# Reading a minibinder interface with a Heliorestis sporulation protein

The target, a Heliorestis sporulation protein or possibly one domain of it: MLIVTLTLQPLLTACGIPAQRKAVEFHSNISGQPVIYRPDRVEEIKEIAMTVEGVEDSTAVVIDRDISTAIKVKGFDRLRLRSIRNQIAEKVLEQDEYQGYRIHVTTDRKIFQQIRQIETQQGEEEAIITPEIEAKIRKINQQIDKL

The starting binder, 63 residues long: MQDFIDFLRSKGYDDGADYVEYLLNNDYDKYKDNPDALIDALLYYFGDDDRDEMRRYFYRFLA

Structure prediction before any mutation:
């Protein structure tokens, strides 16, 4: 319910936010609609990543049509990271439901921790993502794309 | 050094092989006679907890 969602967001962000903070205004996606966290898709992406040889751990978040994935690869398999990343992206995009998605895959350890923290914080239920969390994910995706 | 690149590719380590090629193509004088520097650059770029094991493995080939 949009009215309930708007009320909850102001209440949740009211603690400590200055009344005149124009630079930190909340925002939504391009269409103005709430951004929804999709934990069922997160679990599917992690399962696909774990099927790729060399992947020892994975974490993911999915918002809109952007998939943010970090993986742990150890030892000699780190010398074939492009192949591993490409296999993950290929397997994900072969699924009909992910056609048209963007997938961001990284082995950066700091980004792994950041994505894992968001995944843990959001939990296993569908929810509207706060503008603060959405901005963090967008920044993470920009960092991955620069790598 | 082509033998090392071929070795890496034979193990499926194409990212490693591509990076060694890059180093030799862009900084040949630095690496052509310095296998320790080449291996160090490779392991620094790919970063890993198993760095000592990987160094010993590659050094046996290049030494």
């Amino acid at each position: 319910m949009l009215i309930v969602t708007l009320t909850l967001q102001p209440l949740l962000t009211a603690c400590g936010i200055p009344a005149q903070r124009k630079a930190v205004e909340f925002h939504s996606n391009i269409s103005g609609q709430p951004v929804i966290y999709r934990p069922d898709r997160v679990e599917e992406i992690k399962e696909i990543a774990m099927t790729v040889e060399g992947v020892e751990d994975s974490t993911a978040v999915v918002i809109d049509r952007d998939i943010s994935t970090a993986i742990k690869v150890k030892g000699f398999d780190r010398l074939r990271l492009r192949s591993i990343r490409n296999q993950i992206a290929e397997k994900v995009l072969e699924q009909d439901e992910y056609q048209g998605y963007r997938i961001h895959v990284t082995t950066d350890r700091k980004i792994f921790q950041q994505i894992r923290q968001i995944e843990t914080q959001q939990g296993e239920e569908e929810a509207i993502i706060t503008p603060e969390i959405e901005a963090k994910i967008r920044k993470i995706n920009q960092q991955i794309d620069k790598l | 050094m082509q033998d090392f690149i071929d070795f890496l590719r034979s193990k499926g380590y194409d990212d490693g092989a591509d990076y060694v090629e890059y180093l030799l193509n862009n900084d040949y004088d630095k690496y052509k006679d310095n296998p320790d520097a080449l291996i160090d650059a490779l392991l620094y770029y790919f970063g890993d907890d198993d760095r000592d094991e990987m160094r010993r493995y590659f050094y046996r080939f290049l030494a």

The target's site comprises F76, R78, L79, L81, R82 and R109 in helices, plus G75 and R80 in loops. All structures and outcomes here are model predictions, untested by experiment. Each round makes replacements in the binder and compares the result with the current lead, initially the starting design.

## 1. Y13M + F46L

The binder's loop residue Y13 rests against the target's F76 and L79. Its F46, in helix 4, contacts L79 and hydrogen-bonds through its backbone to R78. Would you call Y13M + F46L a gain or a loss?

A large predicted loss, with no reliable binding pose. The hydrophobic patch may need one or both aromatic rings.

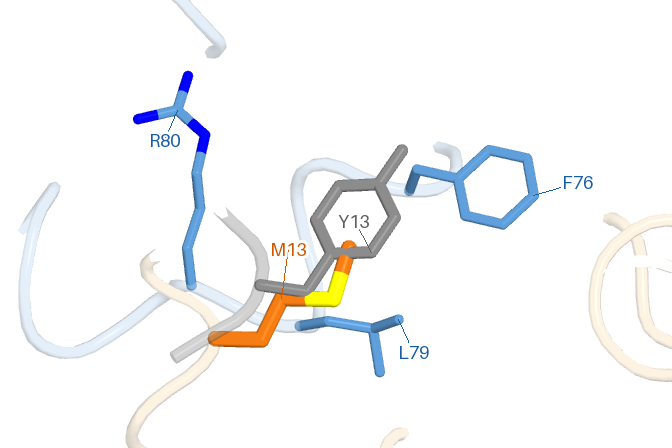
Y13M beside target F76, L79 and R80, with the old side chain gray, the new one orange and the target blue. Dashes in these pictures mark polar contacts in a single prediction; the description keeps to bonds found in a majority of the models.

## 2. F46E + Y57V

Binder F46 meets target R78 and L79, while Y57, in helix 5, lies against F76. True or false: F46E + Y57V changes binding very little.

False; predicted binding deteriorates, and the pose becomes uncertain. Glutamate and the small valine probably cover these nonpolar surfaces poorly.

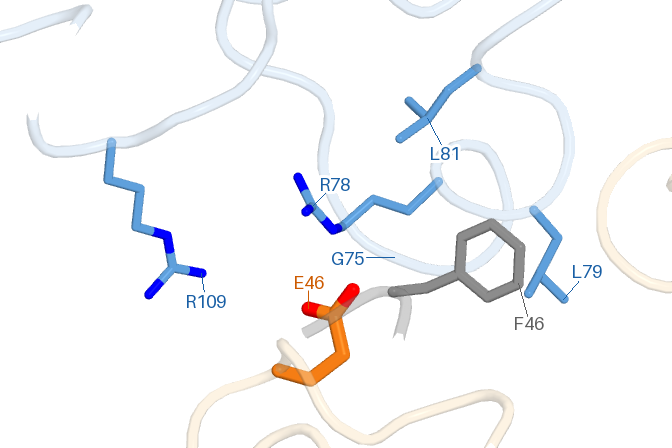
F46E overlaid on the earlier pose, near target R78 and L79.

## 3. L42G + G47K

Binder L42, in helix 4, touches target L79, and the loop backbone at G47 hydrogen-bonds to R78. What happens with L42G + G47K?

Modelled binding weakens, and no dependable pose emerges. Glycine removes a hydrophobic side chain and may loosen the helix, while lysine could repel the target's arginines.

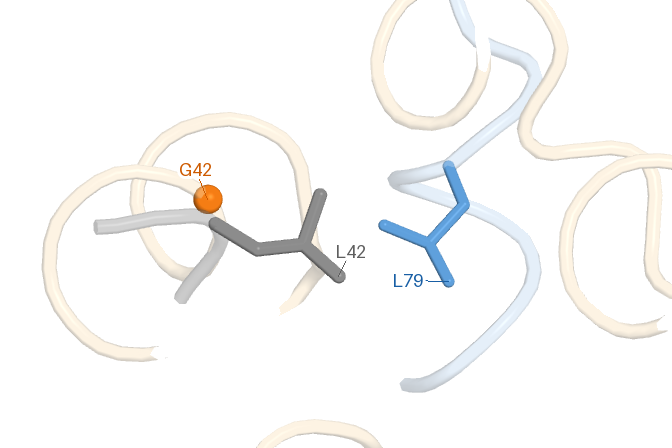
L42G overlaid on the earlier pose, near target L79.

## 4. D15A + D49W

Binder D15, in helix 2, nestles against target L79, R80 and R82. It hydrogen-bonds to the backbones of L79, L81 and R82 and forms a salt bridge with R82. Loop residue D49 pairs with R109. Is D15A + D49W a gain or a loss?

A heavy predicted loss, leaving the pose unresolved. Both acids are gone, and alanine cannot accept side-chain hydrogen bonds, which plausibly contributes.

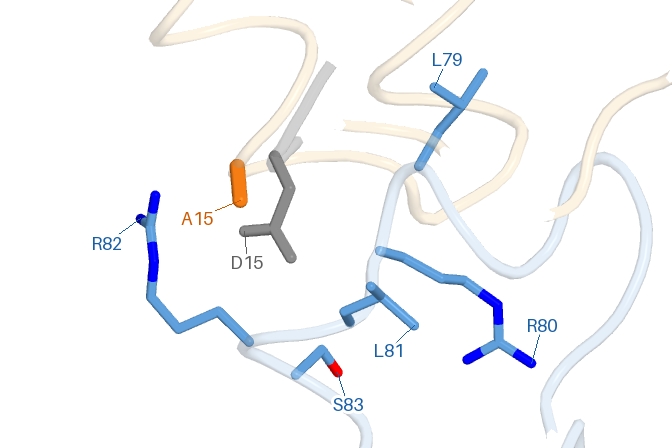
D15A overlaid on the earlier pose, near target L79, L81 and R82.

## 5. D15E + D48F

Binder D15 grips the target from L79 to R82, and loop residue D48 leans on R78. True or false: D15E + D48F makes little difference.

True, as modelled, so the current lead stays. E15 keeps the hydrogen bonds to the target backbone but loses the salt bridge and packing. F48 reaches G75, R78 and L79. Elsewhere, binder F61 gains contact with F76 and L42 leaves L79. These gains and losses may cancel.

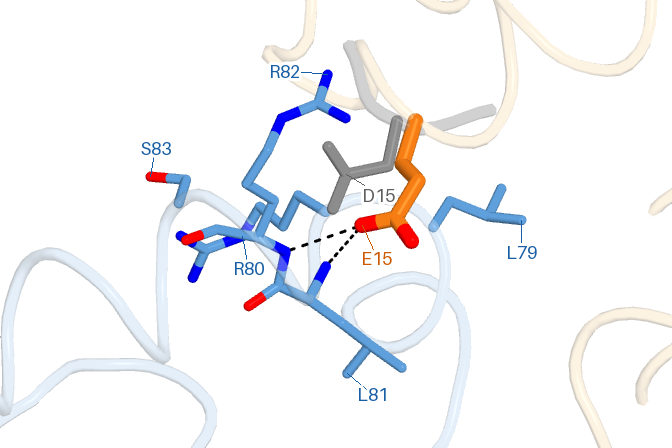
D15E beside target L79, L81 and R82.

## 6. G16N + L42M + F46Y

All three binder residues meet target L79: G16, in helix 2, through a backbone hydrogen bond, and L42 and F46 through packing. What does G16N + L42M + F46Y do?

Predicted binding gets much weaker, with no trustworthy pose. The space around L79 may be too snug for these changes, though no single replacement can be blamed.

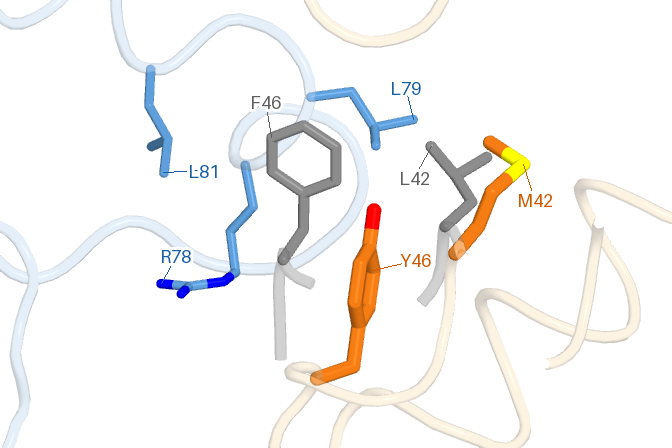
F46Y and L42M overlaid on the earlier pose, near target R78, L79 and L81.

## 7. D15S + E53D

Binder D15 bonds to the target backbone and R82, whereas E53, in helix 5, only grazes F76. In your view, is D15S + E53D a gain or a loss?

A predicted loss, and the pose is uncertain. Short, neutral serine is probably a poor substitute for a carboxylate facing backbone NH groups.

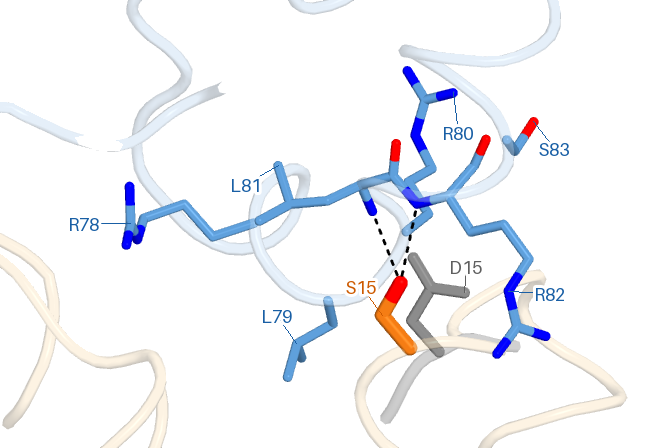
D15S beside target L79, L81 and R82.

## 8. E53A + Y57H

Binder E53 brushes target F76, and Y57 sits against it. True or false: E53A + Y57H leaves binding much as it is.

False; computed binding declines, without a convincing pose. The smaller, more polar histidine may be a poorer partner for F76.

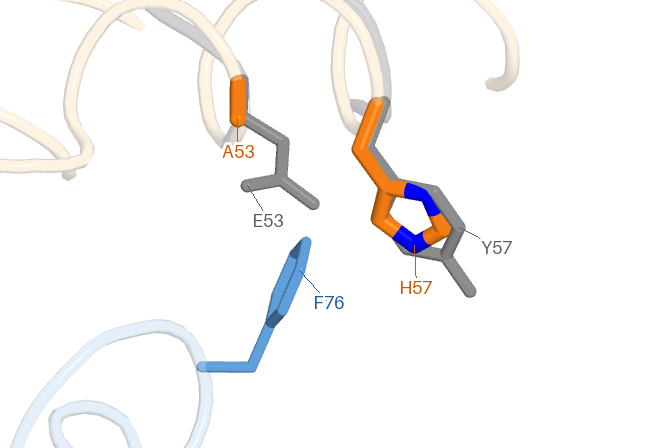
Y57H and E53A overlaid on the earlier pose, near target F76.

## 9. G47Q + D52E

Binder G47 makes a backbone hydrogen bond to target R78, while D52, in helix 5, has no consistent target contact. What happens if we go with G47Q + D52E?

Predicted binding improves, and this becomes the current lead. Q47 only skims R78 and E52 stays clear of the target, so the contacts do not explain the gain.

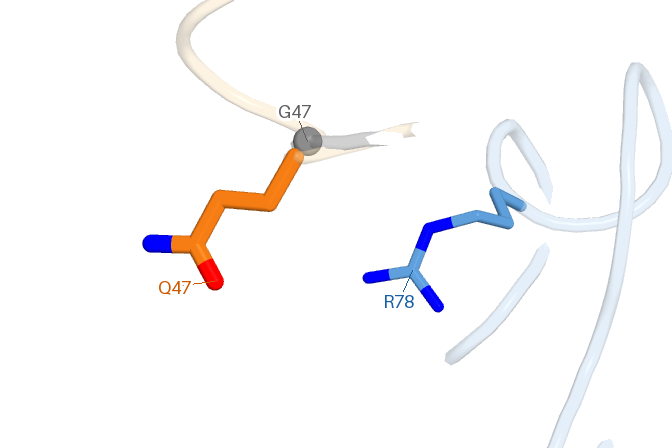
G47Q beside target R78.

## 10. Q47S + D49M

In the current lead, binder Q47 and D49 lightly touch target R78 and R109, respectively. Is Q47S + D49M a gain or a loss?

A large computed loss, with no settled pose. Such faint contacts explain little, though removing an acid near the arginines may matter.

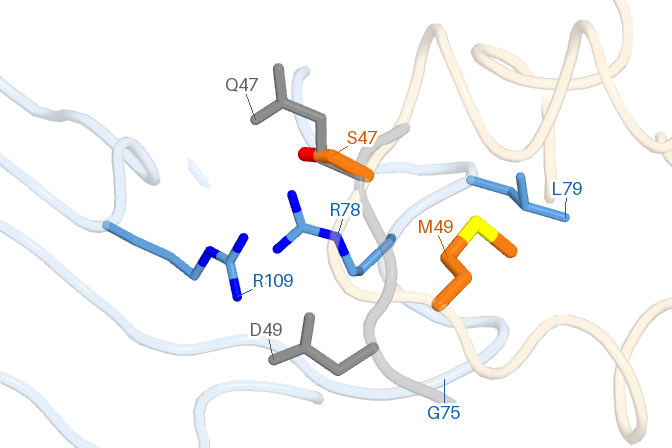
D49M and Q47S overlaid on the earlier pose, near target R78 and R109.

## 11. F46E + Y57F

Binder F46 now lies against target R78 and L79, retaining its backbone bond to R78. Y57 contacts F76. True or false: F46E + Y57F hardly affects binding.

False; predicted binding deteriorates. F57 still meets F76, but E46 abandons R78 and L79 to touch G75 and hydrogen-bond to its backbone. Binder D48 loses its own bond to G75, and D50 gains contact there. Losing the ring over L79 is the likelier cost.

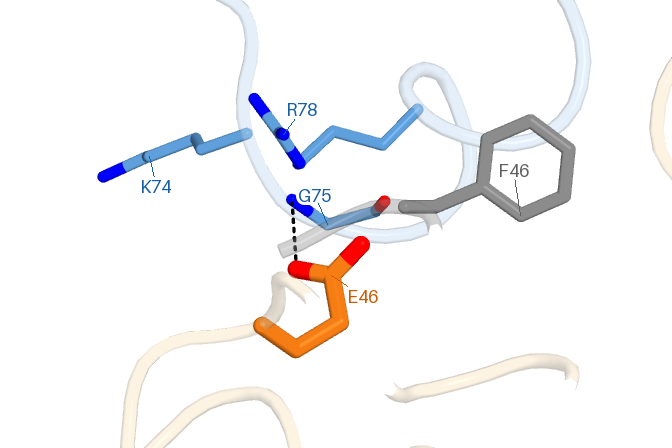
F46E near target K74, G75 and R78, with the old binder overlaid on the new pose.

## 12. D48I + A63Q

Binder D48 touches target G75 and R78 and hydrogen-bonds to the G75 backbone. A63, at the chain's end, has no lasting contact. What comes of D48I + A63Q?

Modelled binding strengthens, and this takes over as the current lead. I48 gives up the hydrogen bond and settles against R78 and L79, while Q63 remains off the interface. Added hydrophobic packing is a plausible cause, although the replacements are not tested separately.

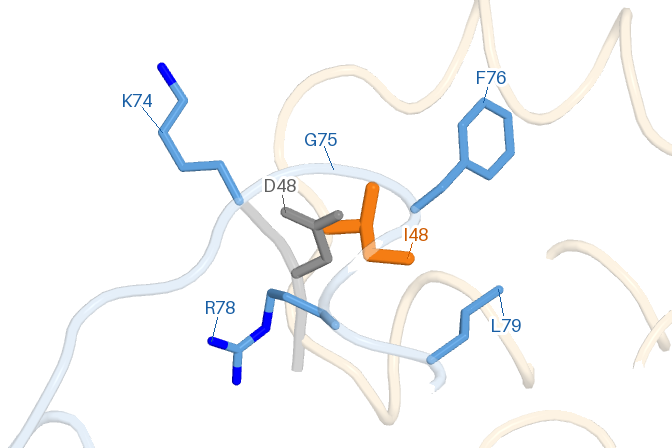
D48I beside target G75, R78 and L79.

## 13. I48L + D49E + F58L

Binder I48 contacts target R78 and L79, D49 forms a salt bridge with R109, and F58, in helix 5, covers F76 and L79. Would you call I48L + D49E + F58L a gain or a loss?

Neither; the prediction is a wash, and the current lead stands. L48 adds contact with F76, perhaps offsetting the losses: E49 lets go of R109, L58 keeps only F76, and binder F46 stops packing against R78.

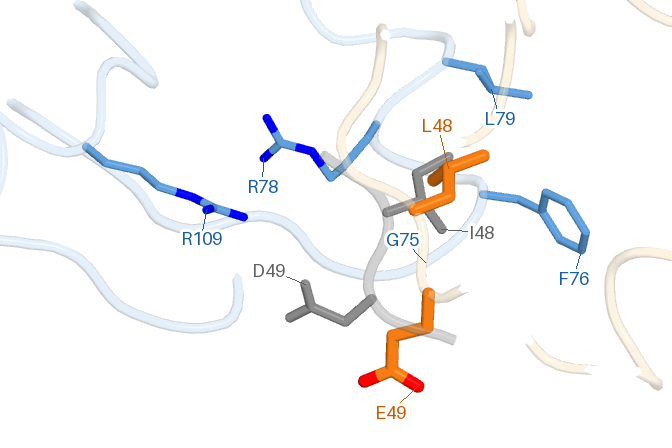
I48L and D49E beside target F76, R78, L79 and R109.

## 14. M54K + R55K + F58L

In binder helix 5, M54 touches target G75 and F76, F58 touches F76 and L79, and R55 makes no regular contact. True or false: M54K + R55K + F58L changes binding very little.

False; predicted binding improves, and the variant becomes the current lead. K54 and L58 contact only F76, K55 stays away, and binder I48 now reaches F76 too. Slimmer neighbours may let I48 fit more closely, but this is only an inference.

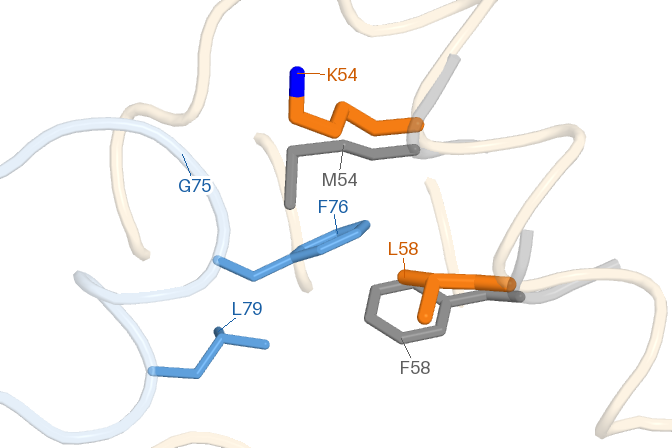
M54K and F58L beside target G75, F76 and L79.

## 15. D15M + I48N + L58V

Binder D15 holds the target's L79 to R82 stretch, I48 spans G75, F76, R78 and L79, and L58 meets F76. What happens with D15M + I48N + L58V?

Predicted binding falls sharply, and no credible pose remains. Losing the carboxylate, making position 48 polar and shortening position 58 could each contribute.

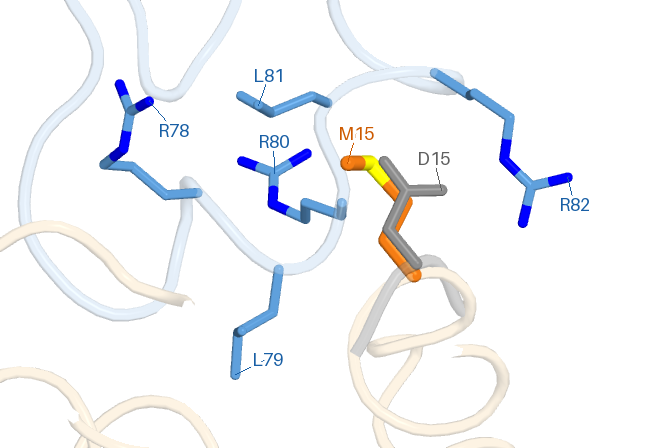
D15M overlaid on the earlier pose, near target L79, L81 and R82.

## 16. I48R + K54Q

Binder I48 lies across target G75, F76, R78 and L79, and K54 rests on F76. Is I48R + K54Q a gain or a loss?

A large predicted loss, with the pose in doubt. Arginine probably suits the hydrophobic patch badly and may repel R78.

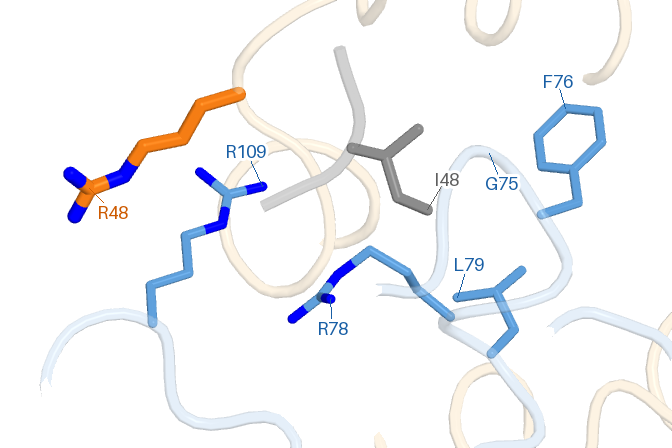
I48R overlaid on the earlier pose, near target F76, R78 and L79.

## The resulting design

The best design overall comes from round 14: MQDFIDFLRSKGYDDGADYVEYLLNNDYDKYKDNPDALIDALLYYFQIDDREEKKRYLYRFLQ

It carries G47Q + D48I + D52E + M54K + R55K + F58L + A63Q. Its predicted binding is far better than the starting design's, and its interface is modelled with confidence. Binder Q47 now touches and hydrogen-bonds to target R109.

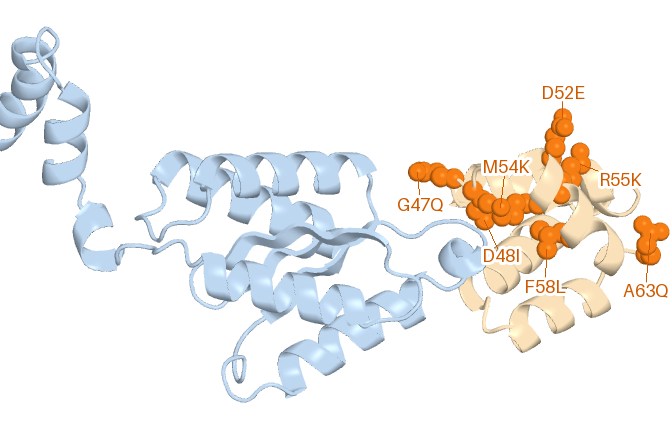
The final complex, with the target pale blue, the binder pale orange and side chains that differ from the start as orange spheres.

## What this target wants

The predictions favor hydrophobic cover for the target's F76 and L79, supplied by binder Y13, L42, F46, I48, Y57 and L58, with K54 alongside. Position 48 appears to suit isoleucine, with leucine or phenylalanine tolerated, and 58 accepts leucine or phenylalanine.

At the patch's polar edge, they favor an acid at binder position 15 to bond with the backbone of target L81 and R82. D15 and D18 also pair with R82, the backbone at 14 to 16 bonds to L79, and Q47 engages R109.

The models disfavor variants that replace F46, remove the acid at 15 or 49, shrink Y57, or put asparagine or arginine at 48. Because every round combines replacements, these preferences for individual positions remain inferences.